User: The target is a PilZ domain-containing protein from Thiotrichaceae.

Target sequence: MENEYPPRPPRKELLFYLNILDEKTHEPLGHLVNLSNEGMMIIITDKLSAFQKGQVKNVSLQLPDFDEFTKKFINLQVEIRWMKPDINPTLYRIGCYFVEINSDDLPIIKQVQDVLGF

Starting nanobody, numbered sequentially along the chain: QVQLQESGGGTVQPGGSLKLSCSAAPESSFRITAMGWFRQAPGQEREFVAGIFLNTNRPYYADSVKGRFTISRDNAMNAVYLQMNSVKAEDTAVYYCAALAFDPDDSENVLYEYWGQGTQVTVSS

Folding the sequences together gives this model.
């Protein structure tokens, strides 16, 4: 029998969620579920082995497709601070802190927060 | 949790109009940040149609419906509407209302999507 909690497939057209990609390979890693000036929380469905507490990763955050966002993505360096199961047990929540934010990107982070109501 | 209820689906002739409605009933503390519509035709993946971010009141549309469909909201009722004009055969699908919401009283404030049951729209002559 199939799992009642099927893996969430990566989808380019999920415009409610903003995708998180590996910066080098552009492989989908998960999607954004919380955002602050200091970090973000993402949900992943597979490739949990690609994440390890304390690891520093280079990721790309998809931006909303609105005129005020002239870029489609911004690149961020994050440290994985914790990992735990989501309420859907086939998914994991990953909490990350920003190691360093480009000064041009901080206003964009704030704009994304405003759009999502954070 | 957020409960979503769609209405207004049915059969419409090509070039005609139809209005879909979705009401949201969030549990007491939940904050809805966006509402919108997706659709799925037989044998196809679910695709985005239109959405509105409630904090900014910014509507946005898939390219395939721009100029034909209009999303609007009623702040007093936690409801969104999809006005479908100049409908085409390719608009035939099950239309799903969706919402993004989080609980500000939850220490983690995780943004989740919530889905309605879907309402059938059939464009036929």
């Amino acid at each position: 029998m199939e799992n009642e909690y099927p893996p969430r497939p990566p989808r380019k057209e999920l415009l409610f969620y903003l995708n998180i990609l590996d910066e080098k390979t552009h492989e989908p890693l998960g999607h954004l579920v919380n955002l602050s000036n200091e970090g973000m929380m993402i949900i992943i469905t597979d490739k949990l082995s690609a994440f390890q507490k304390g690891q520093v990763k280079n990721v790309s955050l998809q931006l909303p497709d609105f005129d005020e966002f002239t870029k489609k993505f911004i690149n961020l360096q994050v440290e994985i601070r914790w990992m735990k199961p989501d309420i859907n047990p086939t998914l994991y929540r990953i909490g990350c802190y920003f190691v360093e934010i480009n000064s041009d990107d901080l206003p964009i982070i704030k704009q994304v927060q405003d759009v999502l109501g954070f | 949790q957020v409960q979503l209820q769609e209405s207004g689906g049915g059969t419409v002739q090509p070039g005609g109009s139809l209005k879909l409605s979705c009401s949201a009933a969030p549990e007491s503390s939940f904050r809805i940040t966006a509402m919108g519509w997706f659709r799925q035709a037989p044998g196809q993946e679910r695709e985005f149609v239109a959405g509105i971010f409630l904090n900014t009141n910014r509507p946005y549309y898939a390219d395939s419906v721009k100029g034909r469909f209009t999303i609007s909201r009623d702040n007093a009722m936690n409801a969104v509407y999809l006005q479908m004009n100049s409908v085409k055969a390719e608009d035939t699908a099950v239309y799903y209302c969706a919402a993004l919401a989080f609980d500000p009283d939850d220490s983690e404030n995780v943004l989740y999507e919530y889905w309605g049951q879907g309402t059938q729209v059939t464009v036929s002559s």

All structures and binding effects here are computed predictions, not measurements.

What does T56V do in the binder's CDR2?

Expert: Thr56 only grazes target Asp114 and Val115. Predicted binding is essentially unchanged, so the starting sequence remains the working design. Valine sits more closely against both residues, but binder Tyr60 loses target Phe66, perhaps cancelling any gain.

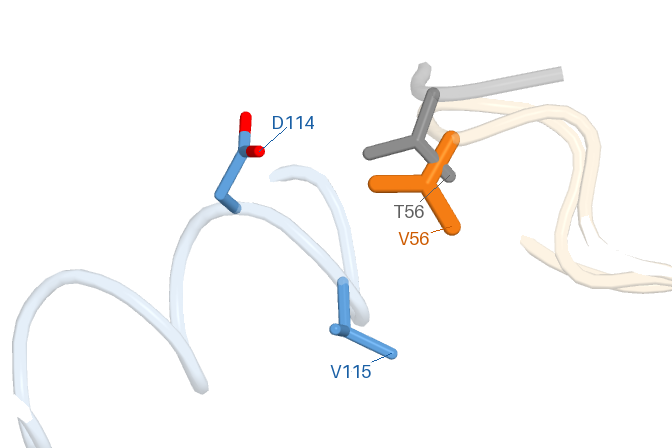
T56V beside target Asp114 and Val115, with the old side chain gray, the new one orange and target residues blue. Each close-up shows one of several predicted models, with close polar atoms joined by dashes; the description keeps to bonds found in a majority of the models.

User: What about Y112V in CDR3?

Expert: Tyr112 lies against target Ile43, Asp86 and Ile87 and hydrogen-bonds to Asp86 and Arg93. The design performs about the same in silico and is set aside. Valine merely brushes target Tyr17, but new contacts, including a salt bridge from binder Asp106 to target Arg93, may compensate.

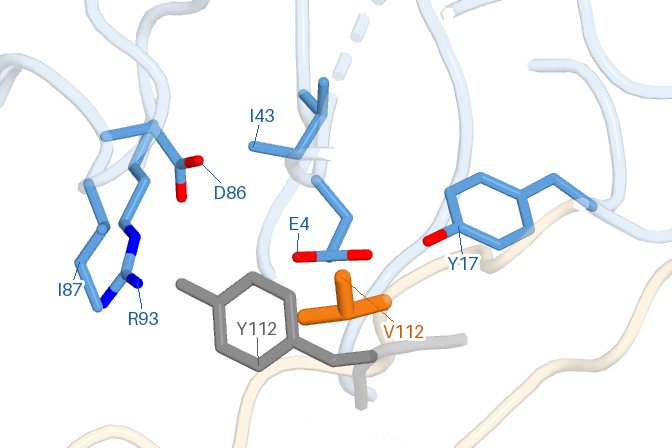
Y112V with target Tyr17, Ile43, Asp86, Ile87 and Arg93.

User: And L100D, in the same loop?

Expert: Leu100 rests on target Phe16 and Tyr17. The swap is predicted to impair binding severely and is dropped. No reliable pose emerges, but burying a charge against two aromatic rings is probably costly.

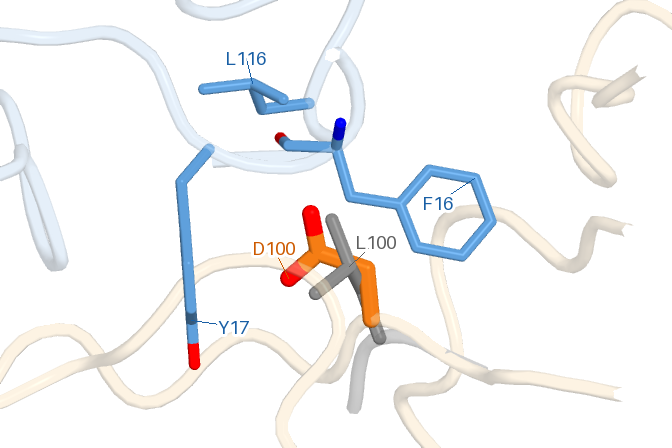
L100D overlaid on the earlier pose, with target Phe16, Tyr17 and Leu116.

User: How does G36L in CDR1 fare?

Expert: Gly36 hardly reaches target Phe16. Expected affinity stays about level, and glycine is kept. Leucine meets that ring, but the pose shifts, trading contacts elsewhere for no apparent benefit.

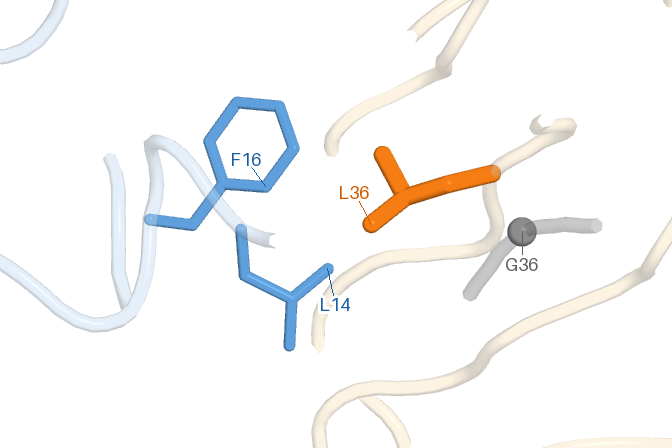
G36L near target Leu14 and Phe16.

User: What happens with T33S, also in CDR1?

Expert: Thr33 leans on target Leu116. This swap is predicted to improve binding and enters the working design. Serine hydrogen-bonds to that leucine's backbone, while binder Arg31 and Asn109 gain bonds to target Gly117 and Asn34, respectively. Removing a methyl group may let the loop settle against the target's C-terminal backbone.

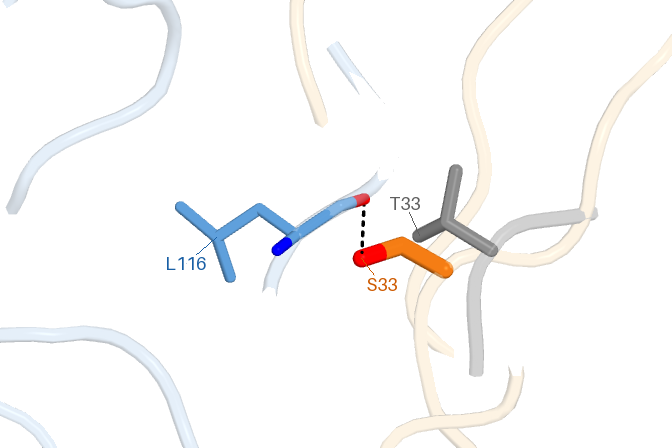
T33S beside target Leu116.

User: And nearby M35L?

Expert: Met35 has only marginal contact with target Phe16. The design underperforms in silico, so methionine stays. Leucine is just as peripheral, and the cost may be indirect: binder Asn109 loses its bond to target Asn34, and binder Trp115 leaves target Pro9.

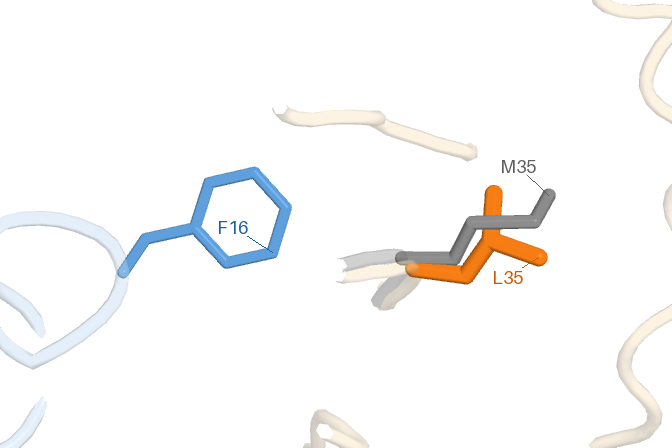
M35L near target Phe16.

User: What does A34F do in that loop?

Expert: Ala34 lightly touches target Phe16 in the working design. Predicted binding is sharply reduced, and alanine is retained. The new ring does contact Phe16, but binder Tyr60 loses that residue and binder Thr56 loses target Val115, suggesting that the bulk displaces its neighbors.

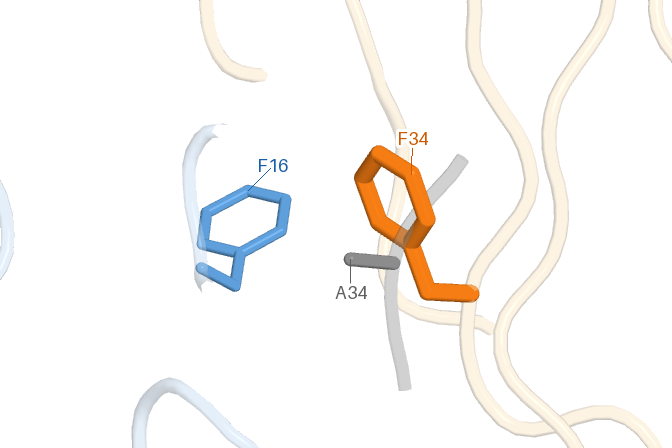
A34F with target Phe16.

User: How about F53I in CDR2?

Expert: Phe53 nestles among target Phe66, Val115 and Leu116. By the model, this design is far less likely to bind, and it is discarded. Its pose is uncertain; isoleucine, though hydrophobic, probably cannot span this patch as a flat ring does.

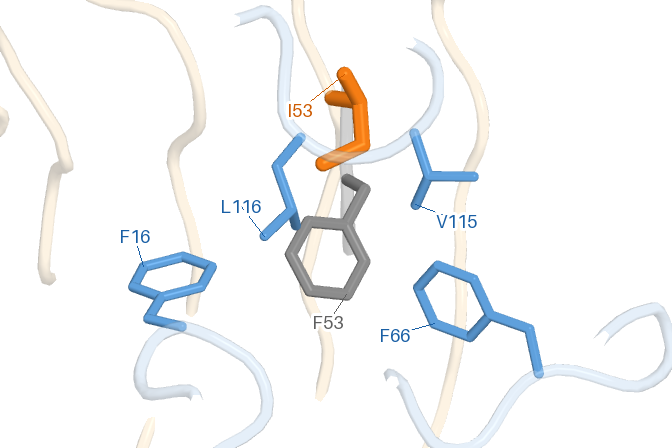
F53I among target Phe16, Phe66, Val115 and Leu116.

User: And R58G, further along CDR2?

Expert: Arg58 lies along target Phe66 and forms a salt bridge with target Glu68. The swap is expected to reduce affinity, so arginine stays. Glycine scarcely reaches Phe66 and cannot pair with Glu68, which likely explains the cost.

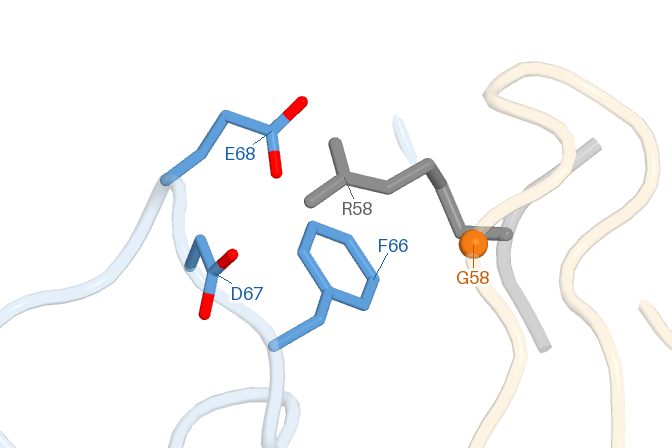
R58G with target Phe66, Asp67 and Glu68.

User: What comes of E108I in CDR3?

Expert: Glu108 makes salt bridges with target Lys84 and Arg93. Predicted binding hardly moves, and the swap is left out. Isoleucine only skims target Asn34 and Met41. The bridges may be worth little overall, as is common where water competes for charges.

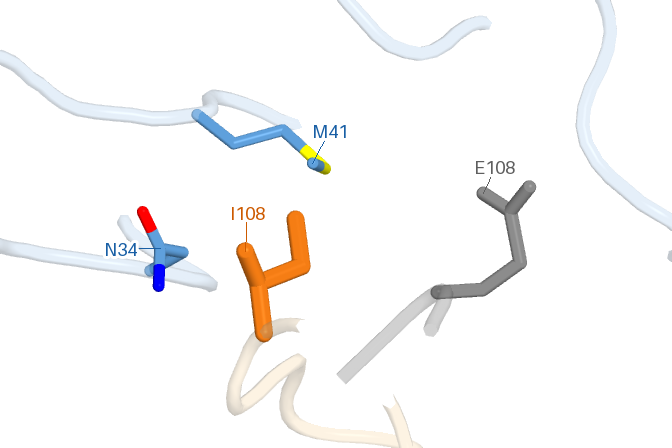
E108I near target Asn34 and Met41, with the old binder overlaid on the new pose.

User: And A98L, at the start of CDR3?

Expert: Ala98 just reaches target Phe16. This design underperforms the working design in silico and is not kept. Leucine presses on Phe16 while the binder's framework Phe38 loses it, so the larger side chain may crowd out an existing partner.

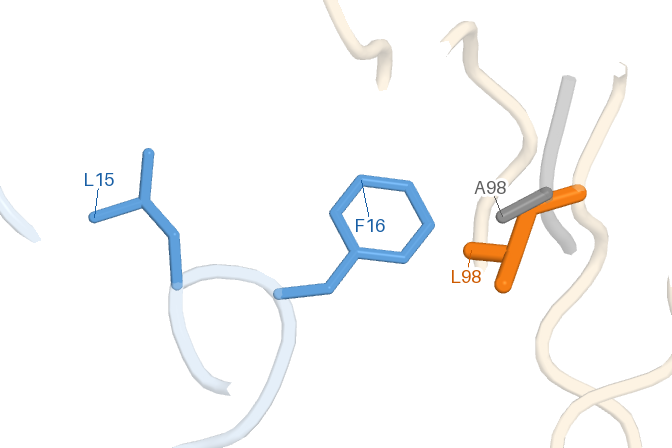
A98L beside target Leu15 and Phe16.

User: What about E113Y, near that loop's other end?

Expert: Glu113 touches target Arg8 and Tyr17, hydrogen-bonding to the latter through both backbone and side chain. The swap is predicted to impair binding, so glutamate remains. Tyrosine keeps the backbone bond, contacts target Phe16 and Tyr17, and bonds to the Phe16 backbone. These apparently do not replace the carboxylate's interactions.

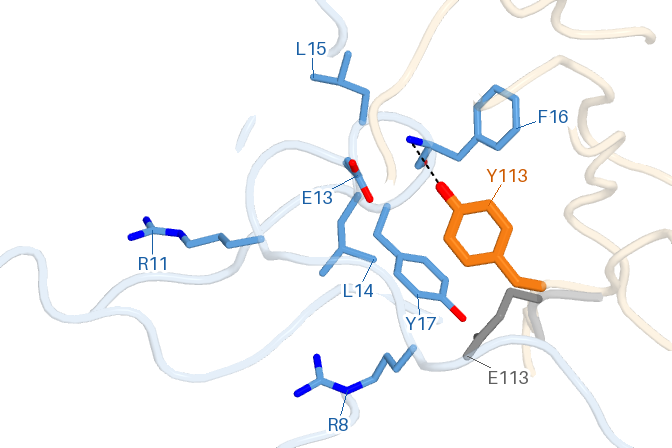
E113Y with target Arg8, Leu15, Phe16 and Tyr17.

User: Back in CDR2, how does T56I do?

Expert: Thr56 now sits against target Asp114 and Val115. The swap is expected to enhance affinity and joins T33S in the working design. Isoleucine keeps both contacts, and binder Tyr60 regains target Phe66. Since valine made no difference, extra reach may matter more than hydrophobicity alone, although that design lacked T33S.

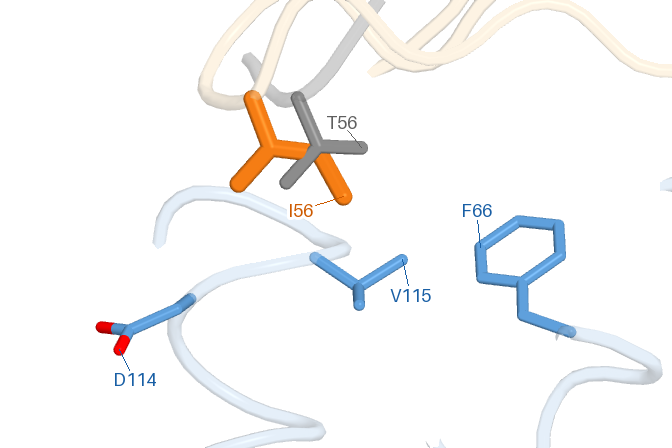
T56I with target Phe66, Asp114 and Val115.

User: What does V110R do in CDR3?

Expert: Val110 contacts target Val33, Met41 and Arg93. By the model, binding is about as likely as before, and valine stays. Arginine keeps those contacts, reaches target Ile43 and forms a salt bridge with target Asp86, but repulsion from Arg93 may offset the gains.

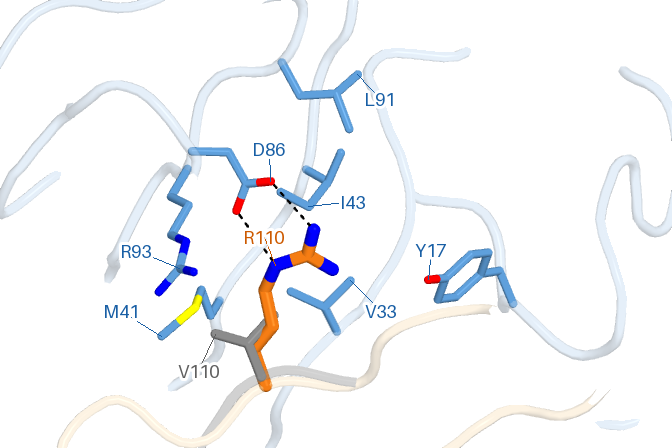
V110R among target Val33, Met41, Ile43, Asp86 and Arg93.

User: And S33K in CDR1?

Expert: Ser33 hydrogen-bonds to the backbone of target Leu116. Predicted binding is greatly reduced, so serine is kept. Lysine bonds to the backbone of target Gly117 instead, and binder Arg31 loses its own bond there. The long side chain probably fits this spot poorly.

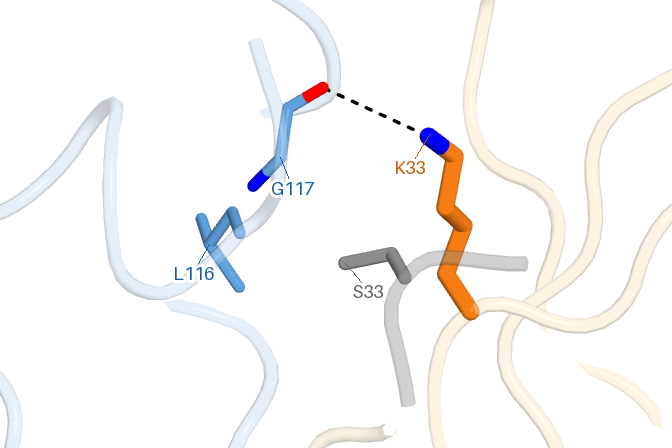
S33K beside target Leu116 and Gly117.

User: How does Y112E in CDR3 fare?

Expert: Tyr112 currently touches target Ile87 and hydrogen-bonds to target Arg93. The design outperforms in silico and becomes the working design. Local contacts do not explain this, since glutamate sits near the like-charged target Asp86. The benefit may arise elsewhere: binder Phe38 and Arg46 pick up target Leu15, and binder Phe53 reaches target Pro64.

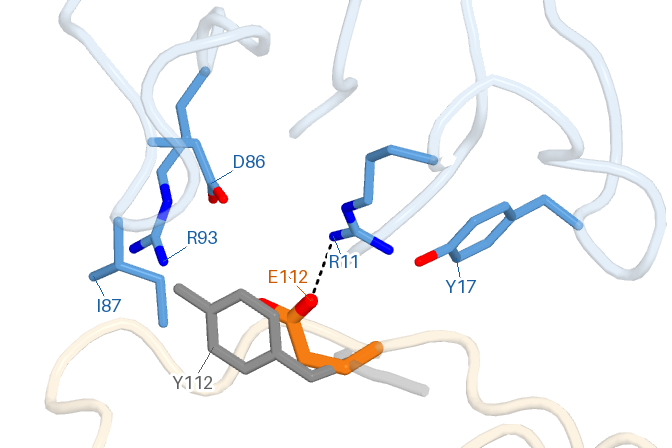
Y112E with target Asp86, Ile87 and Arg93.

User: What about S33T, restoring the original CDR1 residue?

Expert: Ser33 still bonds to the backbone of target Leu116. The swap is expected to reduce affinity substantially and is rejected. Threonine makes the same bond and also presses on Leu116, while binder Asn55 loses its bond to that backbone. Together with the lysine result, this suggests that serine's small size matters beyond its hydrogen bond.

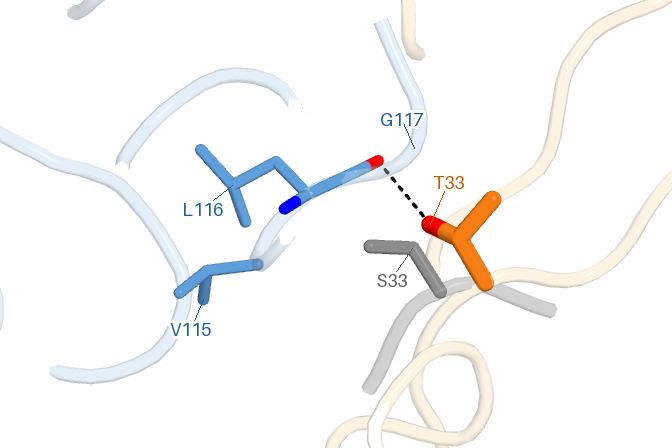
S33T with target Val115, Leu116 and Gly117.

User: And G36R in the same loop?

Expert: Gly36 sits at the fringe of target Phe16. The model makes this design less likely to bind, so glycine stays. Arginine bonds to the backbone of target Leu15, but the pose shifts and binder Ala34 and Phe38 lose Phe16. Leucine was tolerated, so charge or length may be the problem.

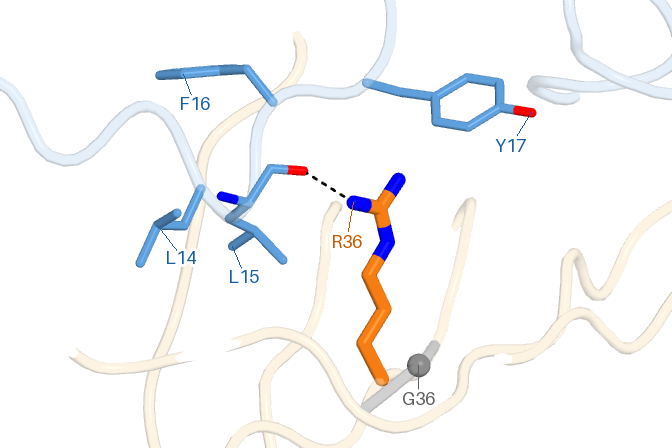
G36R near target Leu14, Leu15, Phe16 and Tyr17.

User: Which design comes out best overall?

Expert: The one carrying T33S, T56I and Y112E, which far outperforms the start in silico and has a confidently modelled interface.

Final sequence: QVQLQESGGGTVQPGGSLKLSCSAAPESSFRISAMGWFRQAPGQEREFVAGIFLNINRPYYADSVKGRFTISRDNAMNAVYLQMNSVKAEDTAVYYCAALAFDPDDSENVLEEYWGQGTQVTVSS

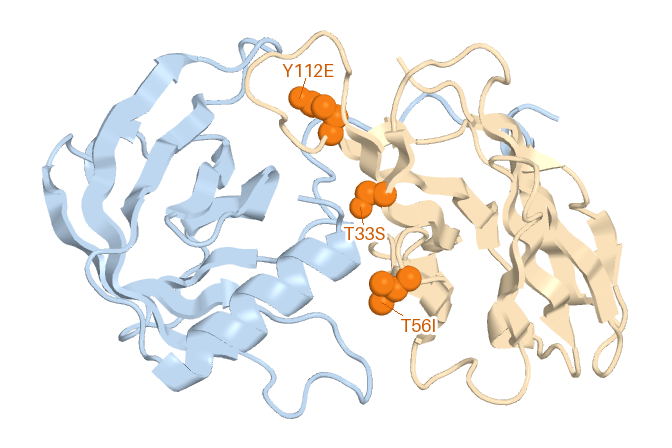
The final complex, with the target pale blue, the binder pale orange and side chains changed from the start as orange spheres.

User: What does this target want from a binder?

Expert: The predictions favor hydrophobic cover for two patches. Target Phe16 and Tyr17 suit a nonpolar residue such as binder Leu100, with small alanines at binder positions 34 and 98. Target Phe66, Val115 and Leu116 suit the binder's aromatic Phe53, supported by its Ile56 and by its Arg58, which also pairs with target Glu68.

Around these patches, the model prefers a binder with a small serine at 33 bonding to the target backbone, methionine at 35, and glutamates at 112 and 113, though the reason at 112 is unclear. Binder positions 108 and 110 appear more forgiving.

The predictions argue against aspartate at binder position 100, arginine at 36, losing the ring at 53 or the arginine at 58, and adding bulk at 33, 34 or 98, even when the larger side chain makes a new contact.